# Reshaping a minibinder against a plastocyanin-like protein

One isoleucine stands out at this site on the target, a plastocyanin-like domain-containing protein from Sistotremastrum. It sits on a strand where both a helix and a strand of the starting design, a 93-residue minibinder, close around it. All structures here are computed, and each verdict comes from a predicted interface score, with no affinity ever measured.

Target sequence, possibly one domain of the protein: MPSLTTAYEVLLEVTNDTSDPITVEILREGIVWNSGPVILLRPHEGLTLILEAGSTYKYTFKNTNARVANVKVRSWRDLNLGVMDVFPSTMPSRMPGIGAVTVQPVEGVTINYIHRDVRSCPPS

Starting binder: DEEEERLERIIDRIIERVERSLREGKEVRIIVPLDEDEDEELSILIRFPEGGRYLILIFINNDGEFEVFRFRARSIEEIRAILEEVLRLLRRR

Co-folded model of the target and the binder:
């Protein structure tokens, strides 16, 4: 059987299914200080990302409680991601002093939560 | 040539997504990363017809240099033509 490997695009549908606004920032490899464009996603608004299937993409989600989530996407299928999947209502408002928590709410999406405690960079 | 095929596929996916949103009566906001190193990015906002025309805002971010284009369109076919023209401009750098 011949290989039918063909480059194609998938959609990542991001929907703010919460009552609070959030921001989405696209992470740029090798750019440390670039604040980049920031997309405000008001309640019930949606954002569609058109991505190459199998490629890796990284985004930063920030909510009104100063929570920051790094969202890594690599998929061969269209995906739906709600803000509730990124910031569940049951999530503690303050993460414990552990450096990172990783979850996979749907196949193809990996989320790393960033702890904002300055003690994660202790003085030496 | 391979890049041209990719851009055509991207336009097809944009148009399919736009058609769906317009049938649902919803605004469309689409982001297309054009470079995996993320030097170039296309952001498209299409709002519902205002006076019988779609308002299309296209934002291009090239390594922090931001450019905005504003268009009006009467149909999906005109939206496609606009996208094709913008993407041709991006290829010329």
């Amino acid at each position: 059987m011949p290989s039918l490997t063909t480059a194609y695009e998938v959609l990542l549908e991001v929907t703010n299914d919460t009552s609070d606004p959030i921001t989405v920032e696209i992470l740029r490899e090798g750019i440390v200080w670039n604040s980049g464009p920031v997309i405000l996603l008001r309640p019930h608004e949606g954002l569609t990302l058109i991505l190459e299937a199998g490629s890796t993409y990284k985004y930063t989600f920030k909510n009104t409680n100063a929570r920051v989530a790094n969202v890594k996407v690599r998929s061969w299928r269209d995906l739906n991601l709600g803000v509730m999947d990124v910031f569940p209502s049951t999530m503690p408002s303050r993460m414990p002093g552990i450096g990172a928590v990783t979850v996979q709410p749907v196949e193809g999406v990996t989320i790393n939560y960033i702890h904002r405690d300055v003690r994660s960079c202790p003085p030496s | 040539d391979e890049e041209e095929e990719r851009l055509e596929r991207i336009i097809d996916r944009i148009i399919e997504r736009v058609e769906r949103s317009l049938r649902e009566g919803k605004e469309v906001r689409i982001i297309v990363p054009l470079d995996e190193d993320e030097d170039e990015e296309l952001s498209i906002l299409i709002r519902f017809p205002e006076g019988g025309r779609y308002l299309i805002l296209i934002f291009i971010n090239n390594d922090g240099e931001f450019e905005v284009f504003r268009f009006r369109a009467r149909s999906i076919e005109e939206i496609r033509a606009i996208l094709e023209e913008v993407l041709r401009l991006l290829r010329r750098r």

That isoleucine is the target's Ile50. The binder's first strand, from Arg29 to Pro33, runs alongside it and forms backbone hydrogen bonds with the target's Thr48 and Ile50. The binder's first helix presents Arg9, Arg13, Arg17 and Arg20 to the target's acidic Glu9, Glu13 and Asp78. On the other flank, the binder's Glu38 meets the target's Arg28.

Every change is made in the binder. Each mutant is built on the running best, initially the starting design, and compared with it.

## 1. Arg9 to Gln and Arg29 to Tyr

Changing Arg9 to Gln and Arg29 to Tyr greatly reduces predicted binding. Arg9, in the helix, forms a salt bridge with the target's Glu9 and a hydrogen bond to the backbone of its Ala7. Arg29, in the first strand, pairs with the target's Glu45 and reaches the backbone of its Leu40. Both replacements are neutral, which may cost attraction at separate places. The mutant has no reliable placement, however, and the two effects cannot be separated.

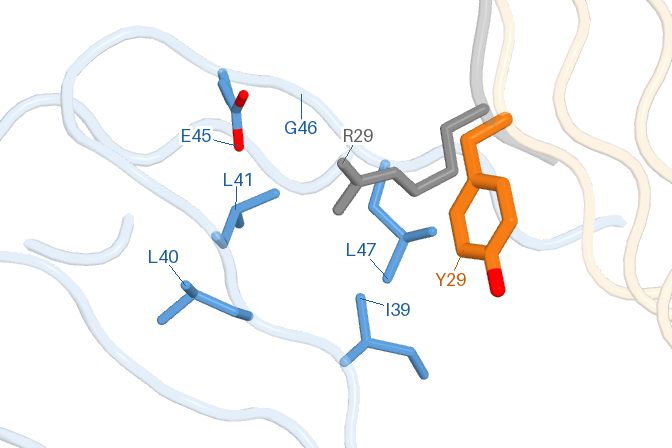
Arg29 to Tyr, overlaid on the earlier pose near the target's Leu40, Glu45 and Leu47, with the old side chain gray, the new one orange and target residues blue. Throughout, dashed lines are the polar contacts of just the one model drawn; the text counts only contacts that most of the models share.

## 2. Arg9 to His and Asn61 to Glu

With Arg9 to His and Asn61 to Glu, predicted binding is essentially unchanged. His9 only grazes the target's Ala7 and Glu9. In the third strand, Asn61 rests against the target's Pro37, whereas Glu61 just brushes Pro37 and Arg28. The thinner contacts do not explain the even result, though one change might offset the other. The starting design stays.

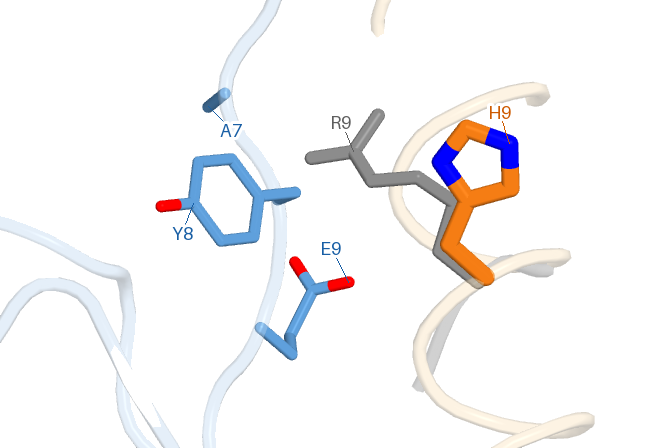
Arg9 to His beside the target's Ala7, Tyr8 and Glu9.

## 3. Arg9 to Gln

Arg9 to Gln on its own is inferior by the score. Shorter and uncharged, glutamine makes only faint contact with the target's Ala7 and Tyr8. The binder's Arg6 picks up a salt bridge with the target's Glu9, apparently without making up the loss. The drop is smaller than in the first mutant, suggesting that Tyr29 adds to the damage there.

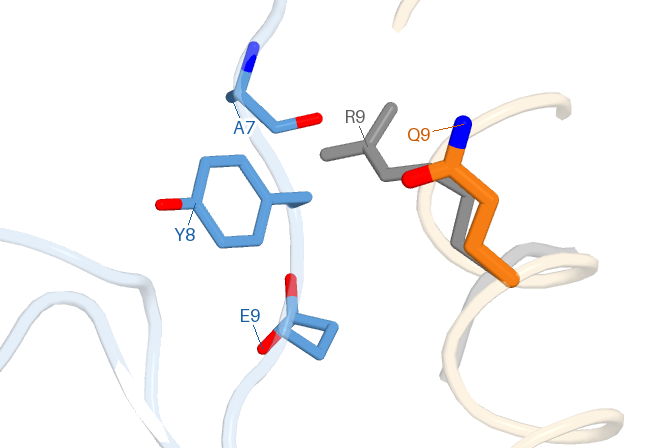
Arg9 to Gln next to the target's Ala7, Tyr8 and Glu9.

## 4. Ile30 to Thr

Predicted affinity is much lower with Ile30 to Thr. This first-strand isoleucine packs against the target's Ile50. Threonine still touches Ile50 and also meets Thr48, but puts a smaller, polar group against a hydrocarbon surface. The binder's Ile10 gains contact with Ile50, while its Arg9, Arg13 and Pro33 lose packing on the target's Ala7, Ile50 and Leu51, respectively. Position 30 seems to help seat both helix and strand.

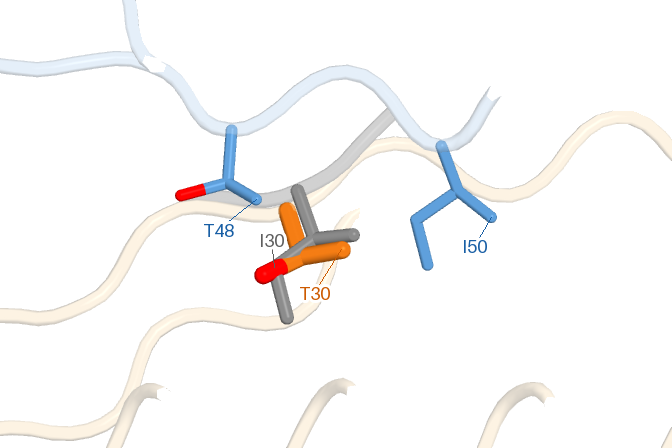
Ile30 to Thr with the target's Thr48 and Ile50.

## 5. Ile10 to Thr

Ile10 to Thr is predicted to diminish binding. From the helix, isoleucine leans on the target's Glu9, whose side chain has a nonpolar stem. Threonine scarcely reaches Glu9 or Ile50, so lost nonpolar bulk is a likely cause. The binder's Arg6 again pairs with the target's Glu9, and again the mutant is set aside.

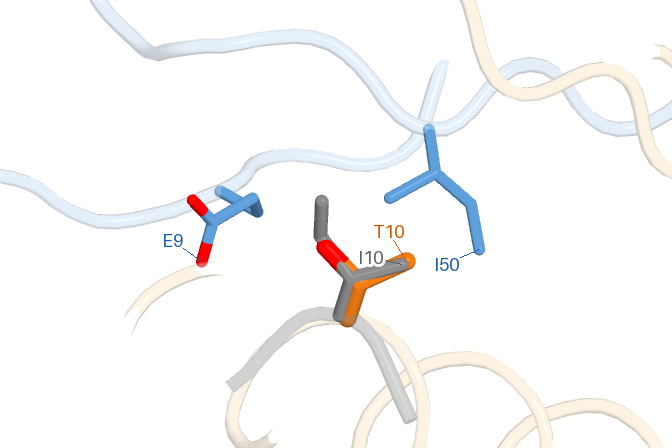
Ile10 to Thr near the target's Glu9 and Ile50.

## 6. Arg9 to Trp

Arg9 to Trp is far inferior by the score. The model cannot settle on a bound arrangement, so no new contacts can be read. A broad, rigid, neutral ring is probably a poor substitute for the flexible chain that reaches the target's Ala7 and Glu9.

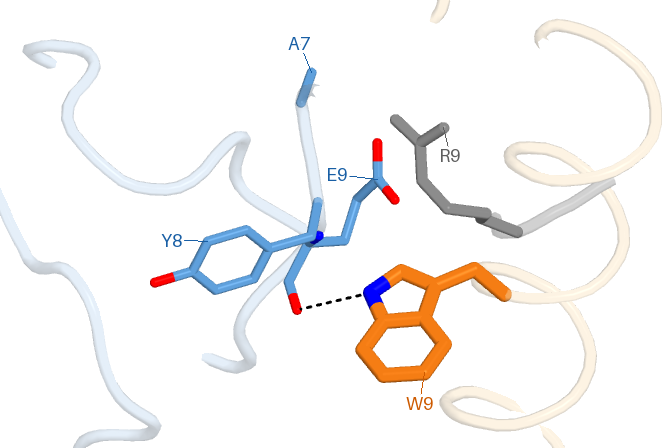
Arg9 to Trp alongside the target's Ala7, Tyr8 and Glu9.

## 7. Arg9 to Pro

For Arg9 to Pro, predicted binding is sharply reduced, and the binder's position is again uncertain. Proline offers no charge to the target's Glu9. It also lacks the backbone amide hydrogen that a helix needs, so it may distort the element carrying the other arginines.

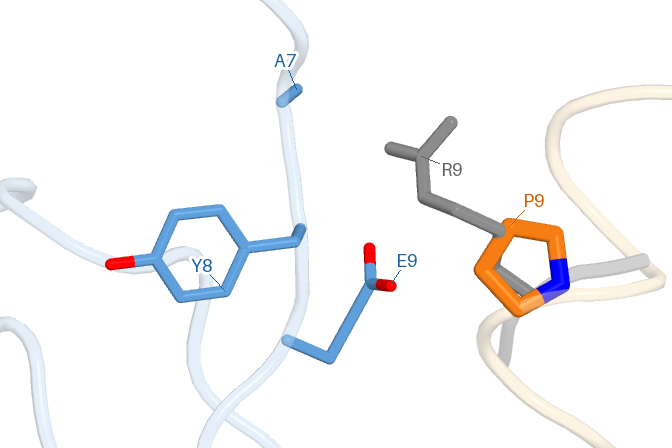
Arg9 to Pro by the target's Ala7, Tyr8 and Glu9.

## 8. Arg13 to Gly

Arg13 to Gly gives a far lower predicted affinity and no trustworthy pose. This helix arginine uses its whole length: it packs against the target's Leu11 and Ile50, hydrogen-bonds to the backbone of Glu9 and forms a salt bridge with Asp78. Glycine can supply none of this and may also loosen the helix.

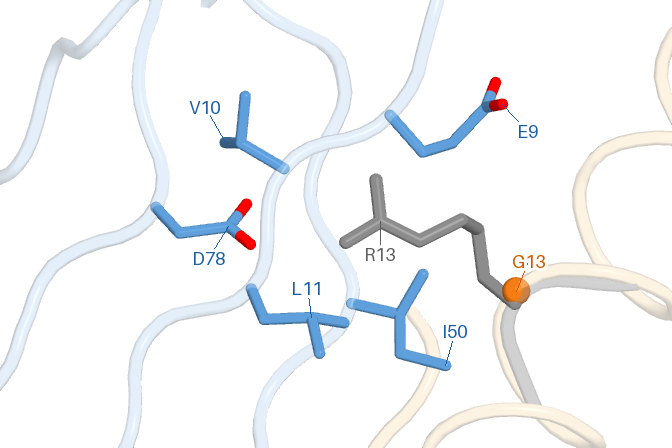
Arg13 to Gly, overlaid on the earlier pose among the target's Glu9, Leu11, Ile50 and Asp78.

## 9. Glu38 to Arg

Glu38 to Arg is predicted to boost binding. In a binder loop, Glu38 lies against the target's Arg28 and hydrogen-bonds to it through its own backbone. Arg38 makes no lasting contact with the target, so its contacts do not explain the gain. Reversing a charge in this very acidic stretch may let the loop settle differently, and the neighboring Asp39 now pairs with the target's Arg28. This mutant becomes the running best.

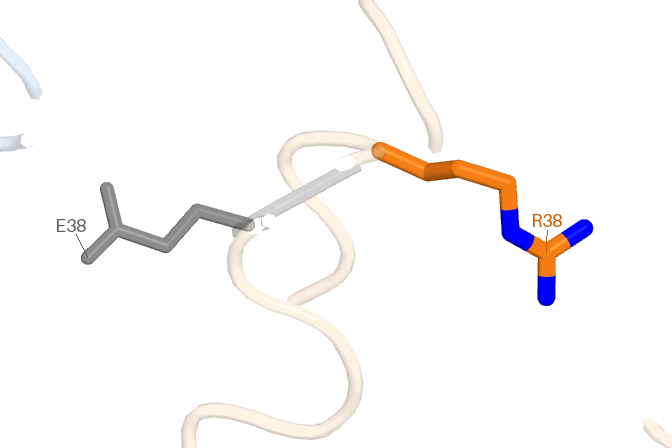
Glu38 to Arg, with the old binder overlaid on the new pose and no target residue near enough to draw.

## 10. Ile30 to Val

With Ile30 to Val, predicted affinity is lower. Valine still packs against the target's Ile50, but the binder's Arg9 and Arg13 lose their packing on the target's Ala7 and Ile50, as they do with Thr30. Since valine is nonpolar and just one carbon shorter than isoleucine, the exact fit seems to matter as well as hydrophobicity.

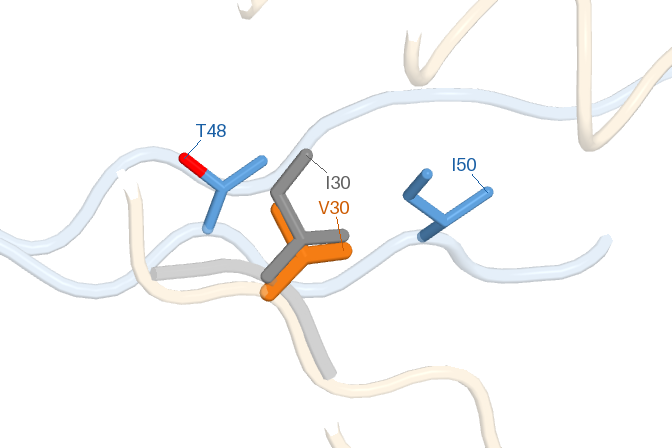
Ile30 to Val facing the target's Thr48 and Ile50.

## 11. Arg13 to Phe and Asp39 to Tyr

Together, Arg13 to Phe and Asp39 to Tyr are predicted to diminish binding severely. Phe13 keeps the packing on the target's Leu11 and Ile50 but cannot pair with Asp78. Tyr39, at the start of the second strand, likewise touches the target's Arg28 without the former salt bridge. Helix contacts around the target's Glu9 shift, and the binder's Arg29 comes close to the like-charged Arg42 of the target. Neither change can be blamed individually.

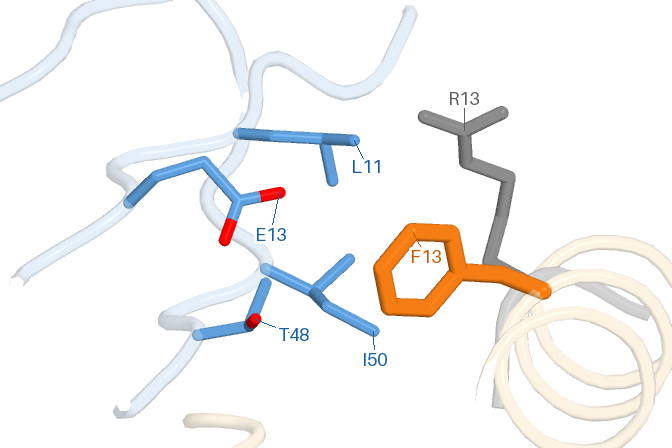
Arg13 to Phe near the target's Leu11, Glu13, Thr48 and Ile50, with the old binder overlaid on the new pose.

## 12. Asp39 to Gly

Asp39 to Gly is superior by the score. Aspartate packs against the target's Arg28 and forms a salt bridge with it, while glycine hardly touches it, so the contacts do not account for the result. Glycine may ease the turn from loop into strand, or relieve crowding of negative charges. Gly39 joins Arg38 in the running best.

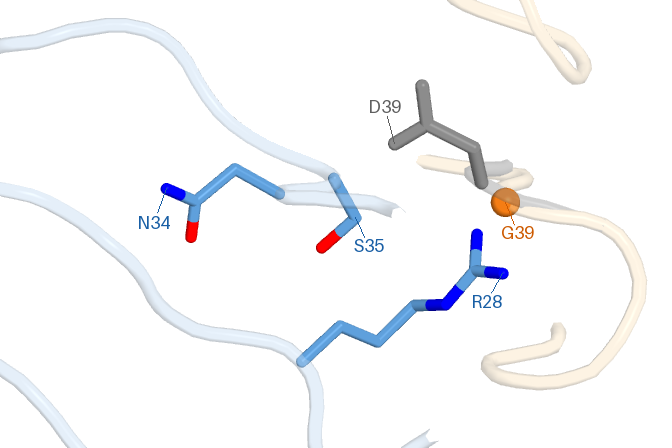
Asp39 to Gly near the target's Arg28, Asn34 and Ser35.

## 13. Ile14 to Ser and Arg17 to Tyr

Predicted binding is reduced by Ile14 to Ser with Arg17 to Tyr, both in the helix. Ile14 packs against the target's Ile50, which the small, polar serine only skims. Tyr17 keeps arginine's hydrogen bond to the target's Thr48 and lies against Leu11 and Glu13, but gives up the salt bridge with Glu13. Either the lost packing or the lost charge could contribute.

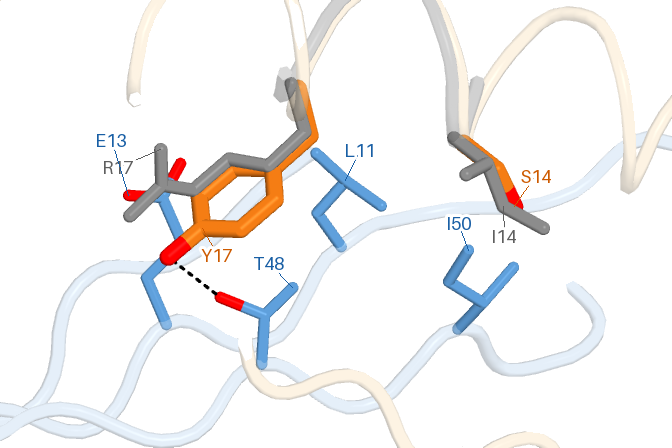
Ile14 to Ser and Arg17 to Tyr with the target's Leu11, Glu13, Thr48 and Ile50.

## 14. Arg9 to Lys and Arg13 to Phe

The mutant combining Arg9 to Lys and Arg13 to Phe is much inferior by the score. It yields no dependable pose. Lysine keeps a positive charge for the target's Glu9, though with less reach, while phenylalanine has none for Asp78. Both mutants containing Phe13 fare very poorly, which casts suspicion on it, but neither tests it alone.

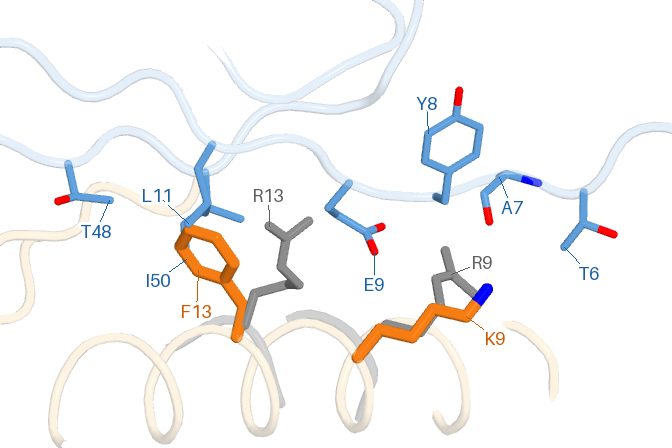
Arg9 to Lys and Arg13 to Phe, overlaid on the earlier pose near the target's Ala7, Glu9, Leu11 and Ile50.

## 15. Ile30 to Leu and Ile31 to Arg

Ile30 to Leu with Ile31 to Arg lowers predicted affinity. Leu30 touches the target's Thr48 and Ile50, as isoleucine does in the running best. Ile31 sits among the target's Ile39, Leu47 and Leu49. Arg31 keeps the backbone pairing, trades Leu47 for Ile26 and hydrogen-bonds to the backbone of the target's Pro37. A charge in this nonpolar patch may be costly, as may leucine's different branching.

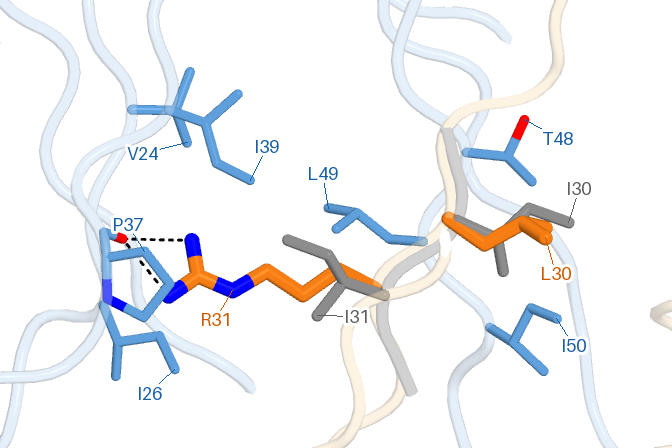
Ile30 to Leu and Ile31 to Arg among the target's Ile26, Pro37, Ile39, Leu49 and Ile50.

## 16. Arg29 to Lys and Ser43 to Thr

Predicted binding is improved by Arg29 to Lys with Ser43 to Thr. Lys29 keeps the salt bridge to the target's Glu45 and the hydrogen bonds to Leu40 and Thr48. It also packs against the target's Ile39 and Leu47, which the binder's Ile31 lets go. In the second strand, Ser43 has no stable contact, whereas Thr43, with its extra methyl group, meets the target's Pro37.

Elsewhere, the binder's Lys26 reaches the backbone of the target's His44, and the binder's Glu36 and Glu40 engage the target's Arg28. The credit cannot be divided, and both changes enter the running best.

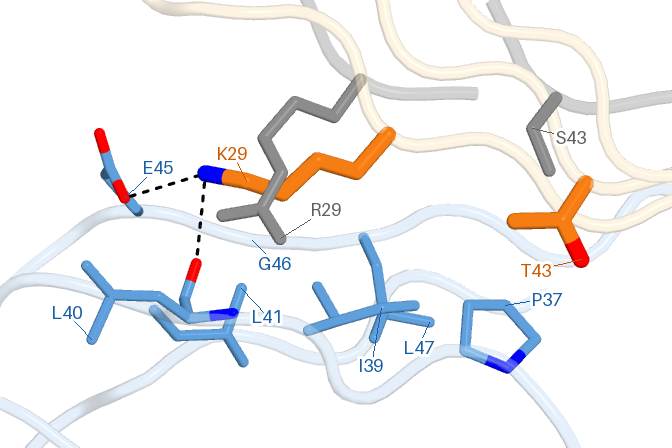
Arg29 to Lys and Ser43 to Thr with the target's Pro37, Ile39, Leu40, Glu45 and Leu47.

## 17. Arg17 to Gln

Arg17 to Gln leaves predicted affinity about level. Glutamine loses the salt bridge to the target's Glu13 and the hydrogen bond to Thr48, touching them only lightly. Meanwhile, the binder's Glu36 replaces Glu40 in making a backbone hydrogen bond to the target's Arg28. Arg17's interactions appear dispensable here, which hints, without proof, that Ser14 is the costlier change in mutant 13. The running best keeps Arg17.

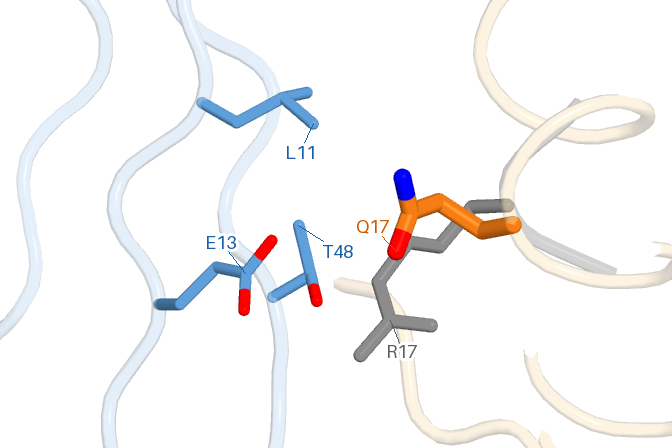
Arg17 to Gln beside the target's Leu11, Glu13 and Thr48.

## The best design

The overall best is mutant 16, carrying Arg29 to Lys, Glu38 to Arg, Asp39 to Gly and Ser43 to Thr. It is far superior to the start by the score, and its interface is predicted with confidence.

Final binder: DEEEERLERIIDRIIERVERSLREGKEVKIIVPLDEDRGEELTILIRFPEGGRYLILIFINNDGEFEVFRFRARSIEEIRAILEEVLRLLRRR

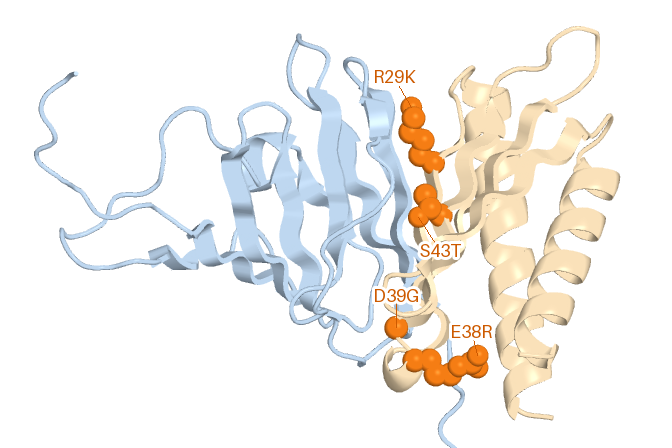
The whole final complex, with the target pale blue, the binder pale orange and side chains that differ from the start as orange spheres.

## What this target wants

The predictions favor a binder strand paired with the target's Thr48 and Ile50, backed by nonpolar side chains. Isoleucine is preferred at binder positions 10 and 30, where the smaller replacements tested lose ground. It is also the safer choice at 14 and 31, although those are changed only in pairs.

Along the helix, the predictions favor Arg13, spanning the target's Leu11, Ile50 and Asp78, and Arg9, facing its Glu9. Avoid glycine and probably phenylalanine at 13, and glutamine, tryptophan or proline at 9. His9 is tolerated in its one test, alongside Glu61, and position 17 accepts glutamine.

At binder position 29, a flexible positive side chain facing the target's Glu45 is favored, with Lys29 and Thr43 the best combination tried. Near the target's Arg28, the predictions prefer Arg38 and Gly39 to the original acids, while the binder's Glu36 and Glu41 supply the salt bridges. Avoid preserving a contact merely because it looks attractive, since both of those changes give one up and still raise predicted affinity.